Designing a nanobody against an actinomycete alpha-glucosidase domain protein

The target is an alpha-glucosidase C-terminal domain-containing protein from Actinomycetes, and this sequence may represent just one domain of it: MEPRPRRSHRRHLVRTRNGTRPPPAAGRTRVPAGDDPKCYALRRTSEDGKQTALRVYNFDSGAKNVTVDLTGTGIDTRQTPKDLYDGGKGPAIKGTKYTVSLPAYGFKILEVRAR

The site spans several strands and their neighbouring loops, where aromatic side chains lie among arginines, a lysine and an aspartate. The binder is a nanobody of 119 residues, with three binding loops called CDR1, CDR2 and CDR3. It starts as: QVQLQESGGGLVQAGGSLRLSCAASGISSKSSIMAWYRQTPGKQRERIAIINPDGNSLYVDSVKGRFTISRDDAKNTMYLQMNSLIPEDTAVYYCNLIRTRGSVTRHFWGRGTQVTVSS

This is the structural model for those sequences.
């Protein structure tokens, strides 16, 4: 069940379900961005589920390299995201640890594929 | 031209509340980081609250739990709800809008609004 079912009643599962992969939830979910309280990251998925963004913020007056942990986020960890705010492409994602360089008070809004 | 206009300041008794507003024109508040600063005579301007486009905020310890920053990007306006005011909160309060594109960060400032807390 459930949460679980289906494709067949067992289709659309697979891969399961069963829980193994949290699908991207609509709305906003915090993504870990290390221990610096002035750095903040979140995943935002549109209400229809078709667009997901990774947003990374630097609240500090100094430039920072912000490393986010994509483990458990449902974001495909091998891709080059689109930069929705500044245009073009953001840095490539090549694993679960993803580092973004941000200037003072900088941020990136990156369109990403979910798995 | 970018203009930021603070309002809502004034005289209030200790323990009271005020709500400050900052209306932006000539620039959209959407996708900007915004902050409130305050300044007392003889001291440097202090950032007391900051909010990102997604509504996440940070506060200095002296106002945490008493002040709340918020934004309404449909009205191009930021707010500071100030509760449990004490005389040490007396200052000129400034709105700050921060726009970053690429590696370039620009700050825009309002003219300030006086808040005076009497005992």
């Amino acid at each position: 069940m459930e949460p679980r079912p289906r494709r067949s009643h067992r289709r659309h599962l697979v891969r399961t379900r069963n829980g193994t992969r949290p699908p991207p939830a609509a709305g906003r979910t915090r993504v870990p961005a290390g221990d610096d309280p002035k750095c903040y990251a979140l995943r935002r998925t549109s209400e229809d589920g078709k667009q997901t963004a990774l947003r990374v913020y630097n609240f500090d007056s100094g430039a920072k390299n912000v490393t986010v942990d994509l483990t458990g986020t449902g974001i495909d960890t091998r891709q080059t995201p689109k930069d929705l705010y500044d245009g073009g492409k953001g840095p490539a994602i090549k694993g679960t640890k993803y580092t973004v360089s941000l200037p003072a008070y900088g941020f990136k809004i990156l369109e990403v594929r979910a798995r | 031209q970018v203009q930021l206009q603070e309002s809502g300041g004034g005289l209030v008794q200790a323990g009271g509340s005020l709500r400050l507003s900052c209306a932006a024109s000539g620039i959209s508040s959407k996708s900007s980081i915004m902050a409130w600063y305050r300044q007392t005579p003889g001291k440097q301007r202090e950032r007391i609250a900051i909010i990102n486009p997604d509504g996440n905020s940070l506060y200095v310890d002296s106002v945490k739990g008493r002040f709340t920053i918020s934004r309404d990007d449909a009205k191009n306006t930021m707010y500071l709800q100030m509760n449990s005011l004490i005389p040490e909160d007396t200052a000129v309060y400034y709105c700050n809008l921060i726009r970053t594109r690429g590696s370039v960060t620009r700050h825009f400032w309002g003219r300030g609004t006086q808040v005076t807390v009497s005992s």

All structures and binding outcomes here come from computation, and none has been measured. Residues are numbered sequentially along each chain, without an antibody numbering scheme. Each design is made from, and compared with, the best so far, called the reference.

At the start, the binder's CDR2 lies against target Y40, R44, R55, Y57 and F59, while CDR3 meets the loops carrying target Y85, D86 and Y105. Binder I33 in CDR1 also touches target Y105, and framework R47 hydrogen bonds to the backbone of target F59.

What happens when the binder takes S31->A in CDR1, D54->S in CDR2 and R101->Y in CDR3? The combination is predicted to destabilize the complex greatly, and no reliable pose emerges. In the reference, binder D54 forms salt bridges with target R44 and R55, binder R101 pairs with target D86, and binder S31 only grazes the surface. Losing complementary charges is a plausible cause, though no single substitution can be blamed.

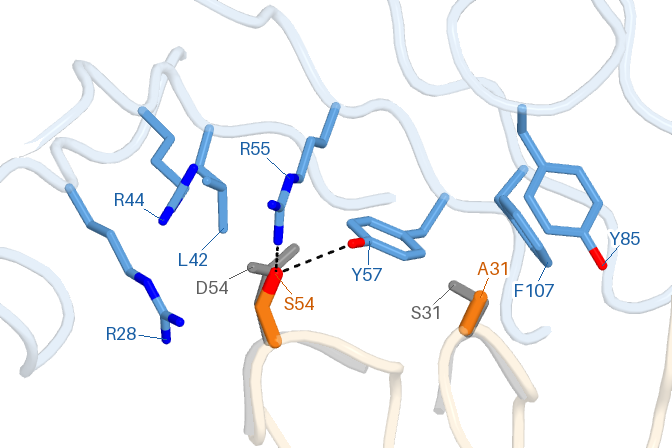
Binder D54->S and S31->A near target R44, R55, Y57 and Y85, with old side chains in gray, new ones in orange and target residues in blue. These views use one predicted model apiece and draw its polar contacts as dashes; the text counts only contacts that most of the models share.

What does S57->G do in the binder's CDR2? It is predicted to destabilize the complex. The serine just brushes target F59, and the glycine makes no lasting contact. So small a loss explains little, although glycine may loosen the backbone that positions its neighbours.

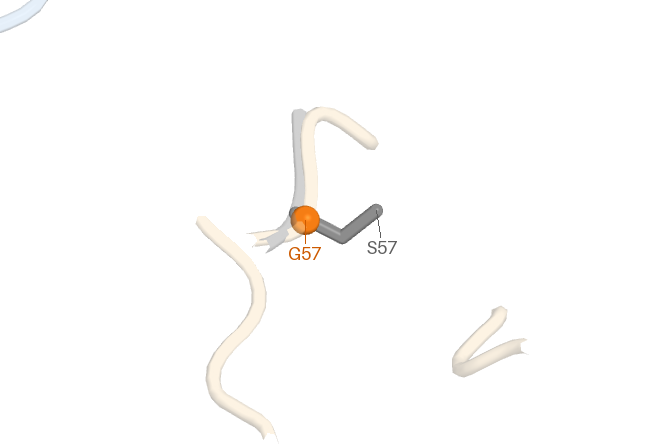
Binder S57->G, with no target residue near enough to draw.

How does the CDR2 substitution I51->L fare? The prediction is a strongly destabilized complex, with no dependable placement of the binder. Binder I51 hardly reaches target F59, so direct contacts do not account for this. Moving the side chain's branch point may disturb the packing that supports CDR2.

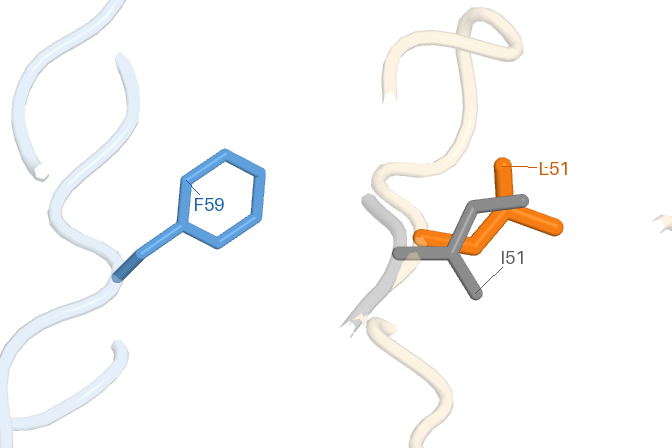
Binder I51->L beside target F59.

And if the binder takes D54->Q in CDR2? This is predicted to destabilize the complex severely, leaving the pose uncertain. Besides pairing with target R44 and R55, the aspartate hydrogen bonds to target Y57 and rests against target L42, while its backbone bonds to target R28. Glutamine is longer and neutral, so it probably suits neither the spacing nor the charge of this basic patch.

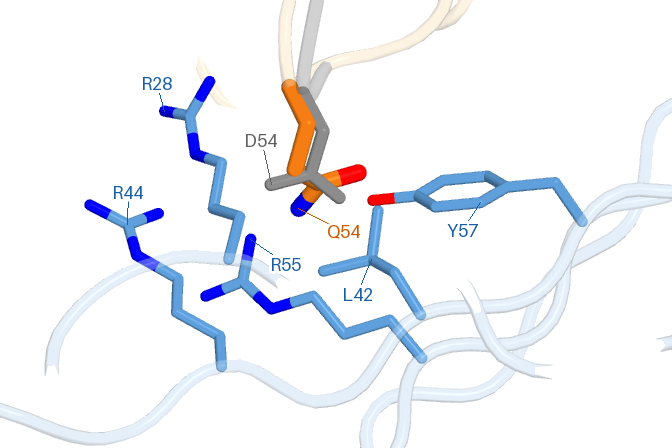
Binder D54->Q, overlaid on the reference pose, among target R28, L42, R44, R55 and Y57.

What follows from G102->R in CDR3? Predicted stability is about the same, and the substitution is not kept. The binder's backbone hydrogen bond to target D86 survives, and the arginine now also lies against that residue. Elsewhere, binder S103 meets target P103, while binder R47 comes close to the like charge of target K38. Small gains and costs may cancel.

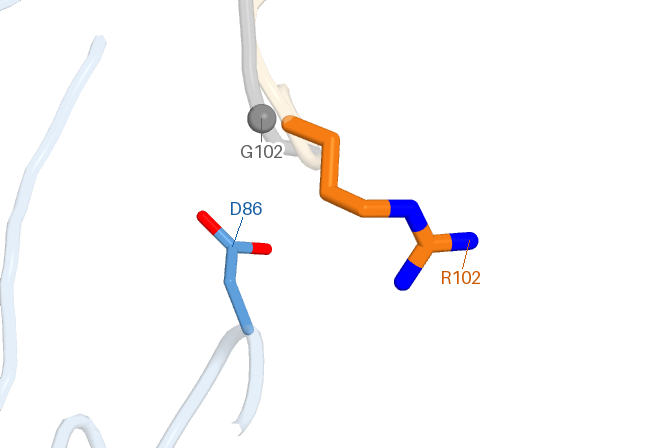
Binder G102->R next to target D86.

What about I50->V and I51->L in CDR2, together with H107->R in CDR3? This design is predicted to destabilize the complex greatly and yields no trustworthy pose. In the reference, binder I50 sits against target F59 and Y105, and binder H107 also touches that tyrosine. Altering them could spoil the fit around these rings, but I51->L alone already carries a large penalty, so the other two cannot be judged.

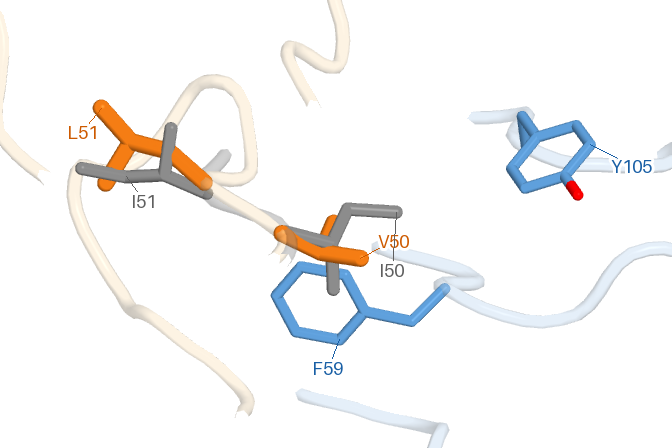
Binder I50->V and I51->L, overlaid on the reference pose, with target F59 and Y105.

How does the complex respond to T105->D in the binder's CDR3? It is predicted to be sharply destabilized, and the new contacts cannot be assigned. The threonine hydrogen bonds to the backbone of target A104 and leans on target Y105. Aspartate lacks its hydroxyl and methyl groups and brings a charge that is probably costly to shield from water.

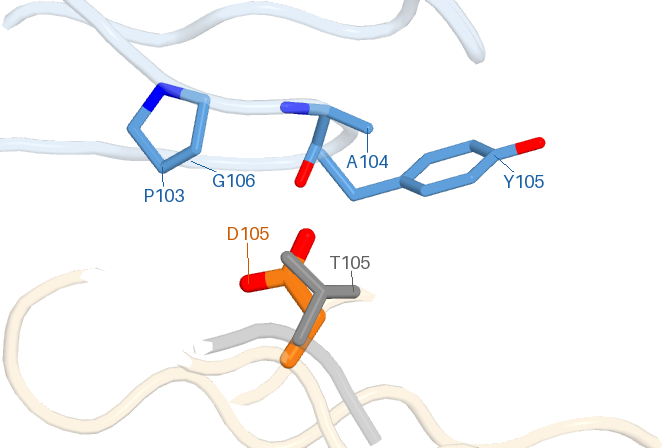
Binder T105->D, overlaid on the reference pose, beside target P103, A104, Y105 and G106.

What comes of combining S31->W in CDR1 with I50->L and P53->F in CDR2? Computed stability hardly moves, so the reference stays. Binder W31 lies against target Y85 and I109, where serine made only glancing contact with the surface. Binder L50 keeps target F59 and Y105 as partners, and binder F53 adds target F107 and I109 to the proline's contact with target Y57. There seems to be room for larger rings, but added contact need not bring a net gain.

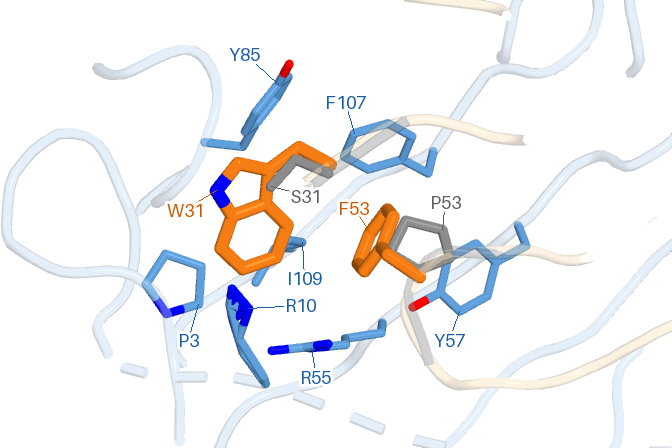
Binder S31->W and P53->F near target Y57, Y85, F107 and I109, with the old binder overlaid on the new pose.

What is the effect of I98->E in CDR3? A large destabilization is predicted, with no convincing pose. Binder I98 is one of the side chains gathered around target Y105. Glutamate would replace that hydrocarbon contact with a charge that has no evident partner, which likely explains the loss.

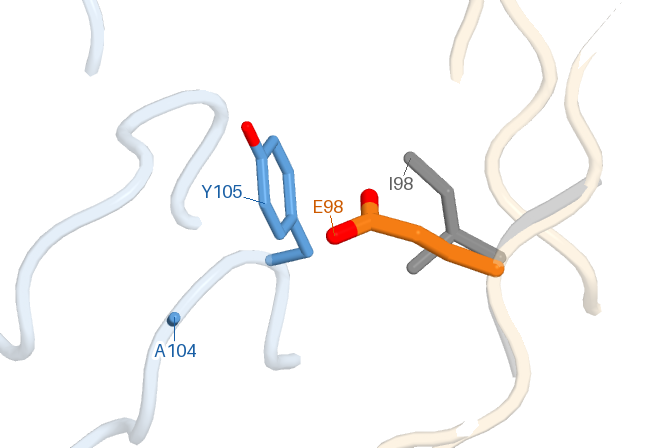
Binder I98->E, overlaid on the reference pose, near target A104 and Y105.

Where does T105->L in the binder's CDR3 lead? It too is predicted to destabilize the complex heavily, and the binder cannot be placed reliably. Leucine offers nonpolar surface for target Y105, but its side chain cannot hydrogen bond to the backbone of target A104. Since both a charged and a hydrophobic replacement fare badly, threonine's hydroxyl, compact shape or both appear to matter.

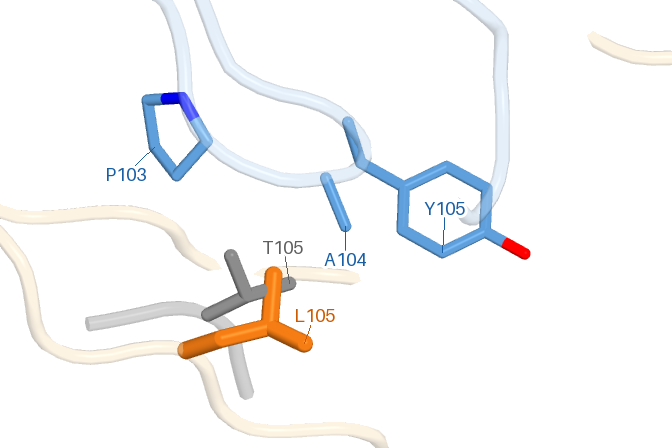
Binder T105->L beside target P103, A104 and Y105.

What if binder CDR2 takes D54->N? The modelled complex is greatly destabilized, and its geometry is unresolved. Asparagine is close to aspartate in size and can still hydrogen bond, but it cannot form salt bridges with target R44 and R55. Taken with the glutamine result, this points to the negative charge as the important feature.

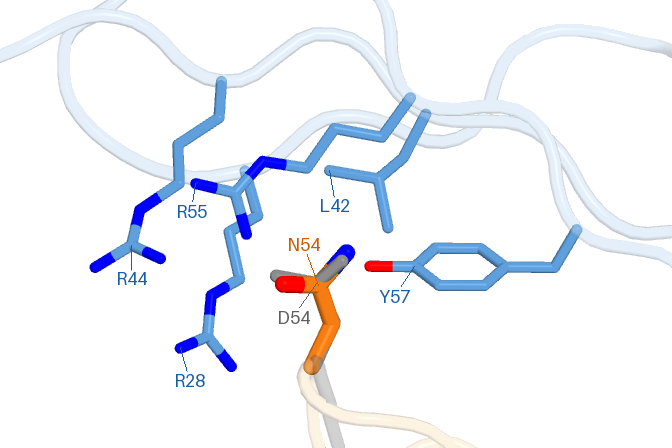
Binder D54->N, overlaid on the reference pose, among target R28, L42, R44, R55 and Y57.

How does G55->S in the binder's CDR2 turn out? It is predicted to stabilize the complex, and this design becomes the reference. Neither glycine nor serine keeps any contact with the target, so the contacts offer no explanation. Serine might restrict the loop beside binder D54 in a useful shape, but that is conjecture.

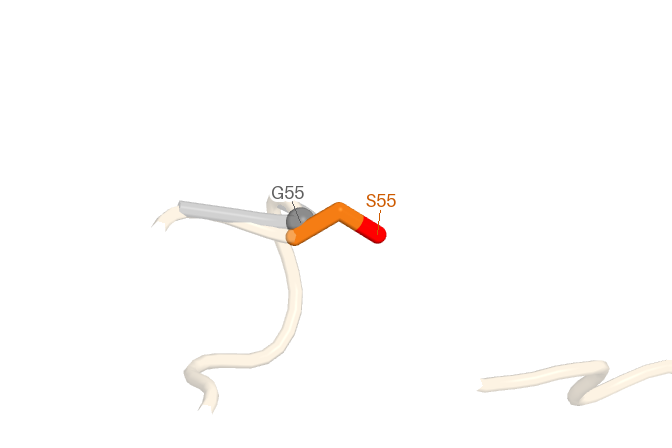
Binder G55->S, with no target residue near enough to draw.

With binder S55 carried forward, what do P53->E and N56->H in CDR2 and S103->R in CDR3 do? Together they are predicted to destabilize the complex greatly. Binder E53 forms salt bridges with target R44 and R55 but gives up the proline's contacts with target Y57 and F107. Binder H56 touches target Y40 without the asparagine's hydrogen bond, and binder position 103 goes from skimming target P103 to skimming target E111. The whole binder shifts, parting its S31 from target Y85, its I33 from target Y105 and its D54 from target L42. The new charge pairs apparently cannot repay the lost packing.

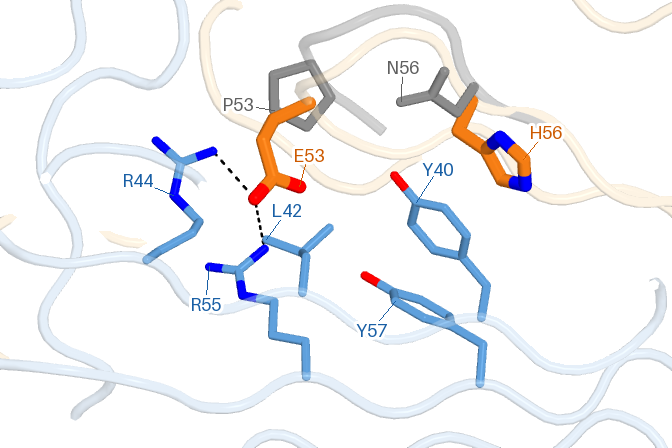
Binder P53->E and N56->H near target Y40, R44, R55 and Y57, with the old binder overlaid on the new pose.

What of S57->G and L58->I in CDR2, joined by R99->N in CDR3? The complex is predicted to be much less stable. Binder position 57 again loses its faint touch on target F59. Binder I58 still meets target F59 but, unlike leucine, misses target K38, and either residue at binder position 99 only grazes target Y85. S57->G was unfavorable alone and probably contributes, though the shares cannot be separated.

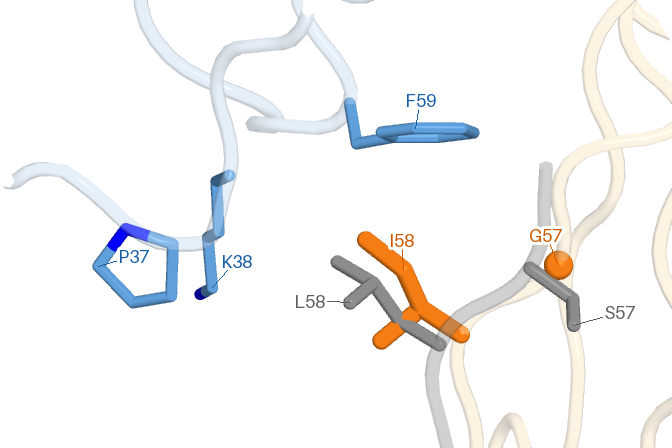
Binder L58->I and S57->G with target P37, K38 and F59.

What does I33->F do in CDR1? It is predicted to stabilize the complex greatly, and it joins S55 in the new reference. Isoleucine lies against only target Y105, whereas phenylalanine also reaches target Y57, N58 and F59. The ring probably fills space among these aromatic side chains. Nearby, binder T100 gains contact with target P103, and binder R47 moves its hydrogen bond from the backbone of target F59 to target Y105. The gain comes even though binder D54 loses its packing against target R55 and its hydrogen bond to target Y57.

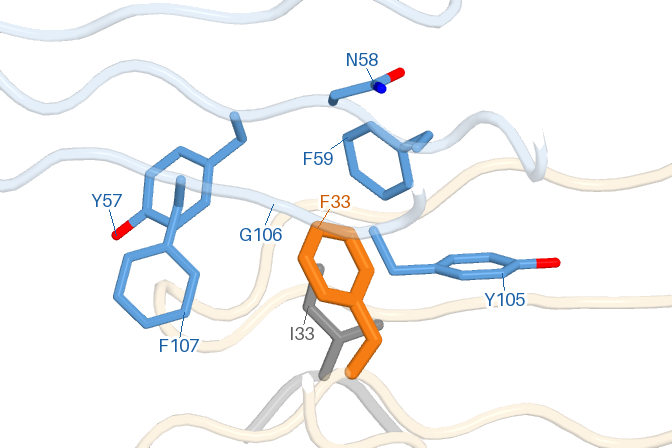
Binder I33->F among target Y57, N58, F59 and Y105.

How does N56->I in CDR2 compare with this reference? Predicted stability is essentially unchanged, and the design is set aside. Isoleucine forfeits the hydrogen bond to target Y40 but stays against its ring and adds target L42 and F59, which looks like an even trade of polar for nonpolar contact. Binder R47 switches back to target F59, while binder D54 regains its bond to target Y57 and loses a salt bridge that the reference makes with target R28.

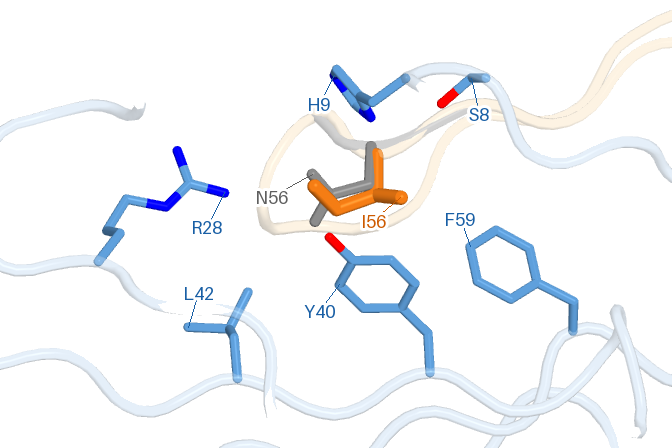
Binder N56->I near target R28, Y40, L42 and F59, with the old binder overlaid on the new pose.

What happens with S31->F in CDR1, N56->I in CDR2 and G102->R in CDR3? The set is predicted to stabilize the complex and becomes the reference. Binder F31 keeps the serine's contact with target Y85 and extends to target I109. Binder I56 rests on target Y40 and F59, without the old hydrogen bond. Where glycine merely brushed target P103, binder R102 lies against target D86 and hydrogen bonds with it. Binder R47 recovers its bond to the backbone of target F59, and binder D54 recovers its packing with target R55 and its bond to target Y57, while losing the salt bridge to target R28. N56->I and G102->R were each neutral alone, but the latter was tested on an earlier reference and S31->F is never isolated, so the credit belongs to the combination.

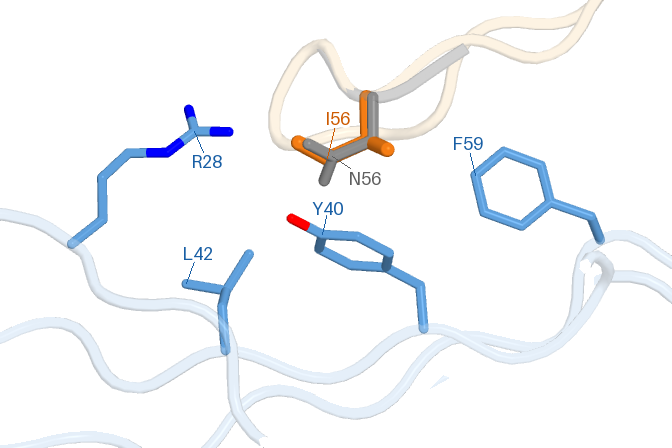
Binder N56->I with target R28, Y40, L42 and F59.

This last design is the best overall. It carries S31->F, I33->F, G55->S, N56->I and G102->R, and is predicted to form a far more stable complex than the starting nanobody, with a confidently modelled interface. Its sequence is: QVQLQESGGGLVQAGGSLRLSCAASGISSKFSFMAWYRQTPGKQRERIAIINPDSISLYVDSVKGRFTISRDDAKNTMYLQMNSLIPEDTAVYYCNLIRTRRSVTRHFWGRGTQVTVSS

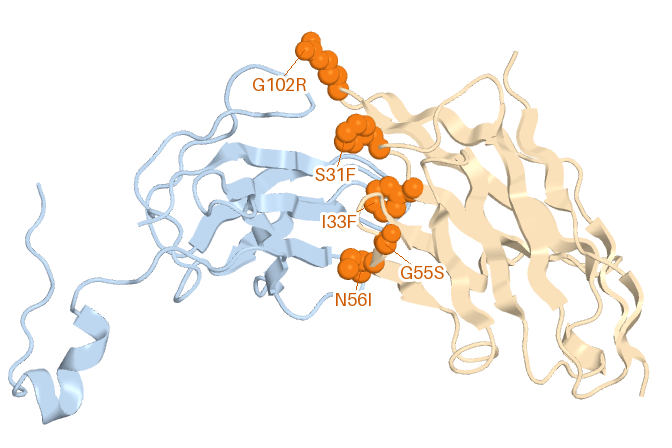
The whole final complex, with the target in pale blue, the binder in pale orange and side chains that differ from the start as orange spheres.

So what does this target want from a binder? The predictions favor close nonpolar packing around target Y57, F59 and Y105, supplied by an aromatic ring at binder position 33 and aliphatic side chains at 50, 58 and 98. They favor aspartate at binder position 54, facing target R44 and R55, and threonine at binder position 105, bonding to the backbone of target A104. In the best model, binder T100 holds that same target loop, and binder R101 pairs with target D86. Binder F31, I56 and R102 are favored as a group, and binder S55 helps without steady contact.

The predictions argue against neutralizing binder D54, putting glutamate in place of binder I98, exchanging binder T105 for aspartate or leucine, or gaining salt bridges at the expense of packing on the target's rings. They also favor leaving binder I51 and S57 alone, since residues that scarcely meet the target may still hold the binding loop in shape.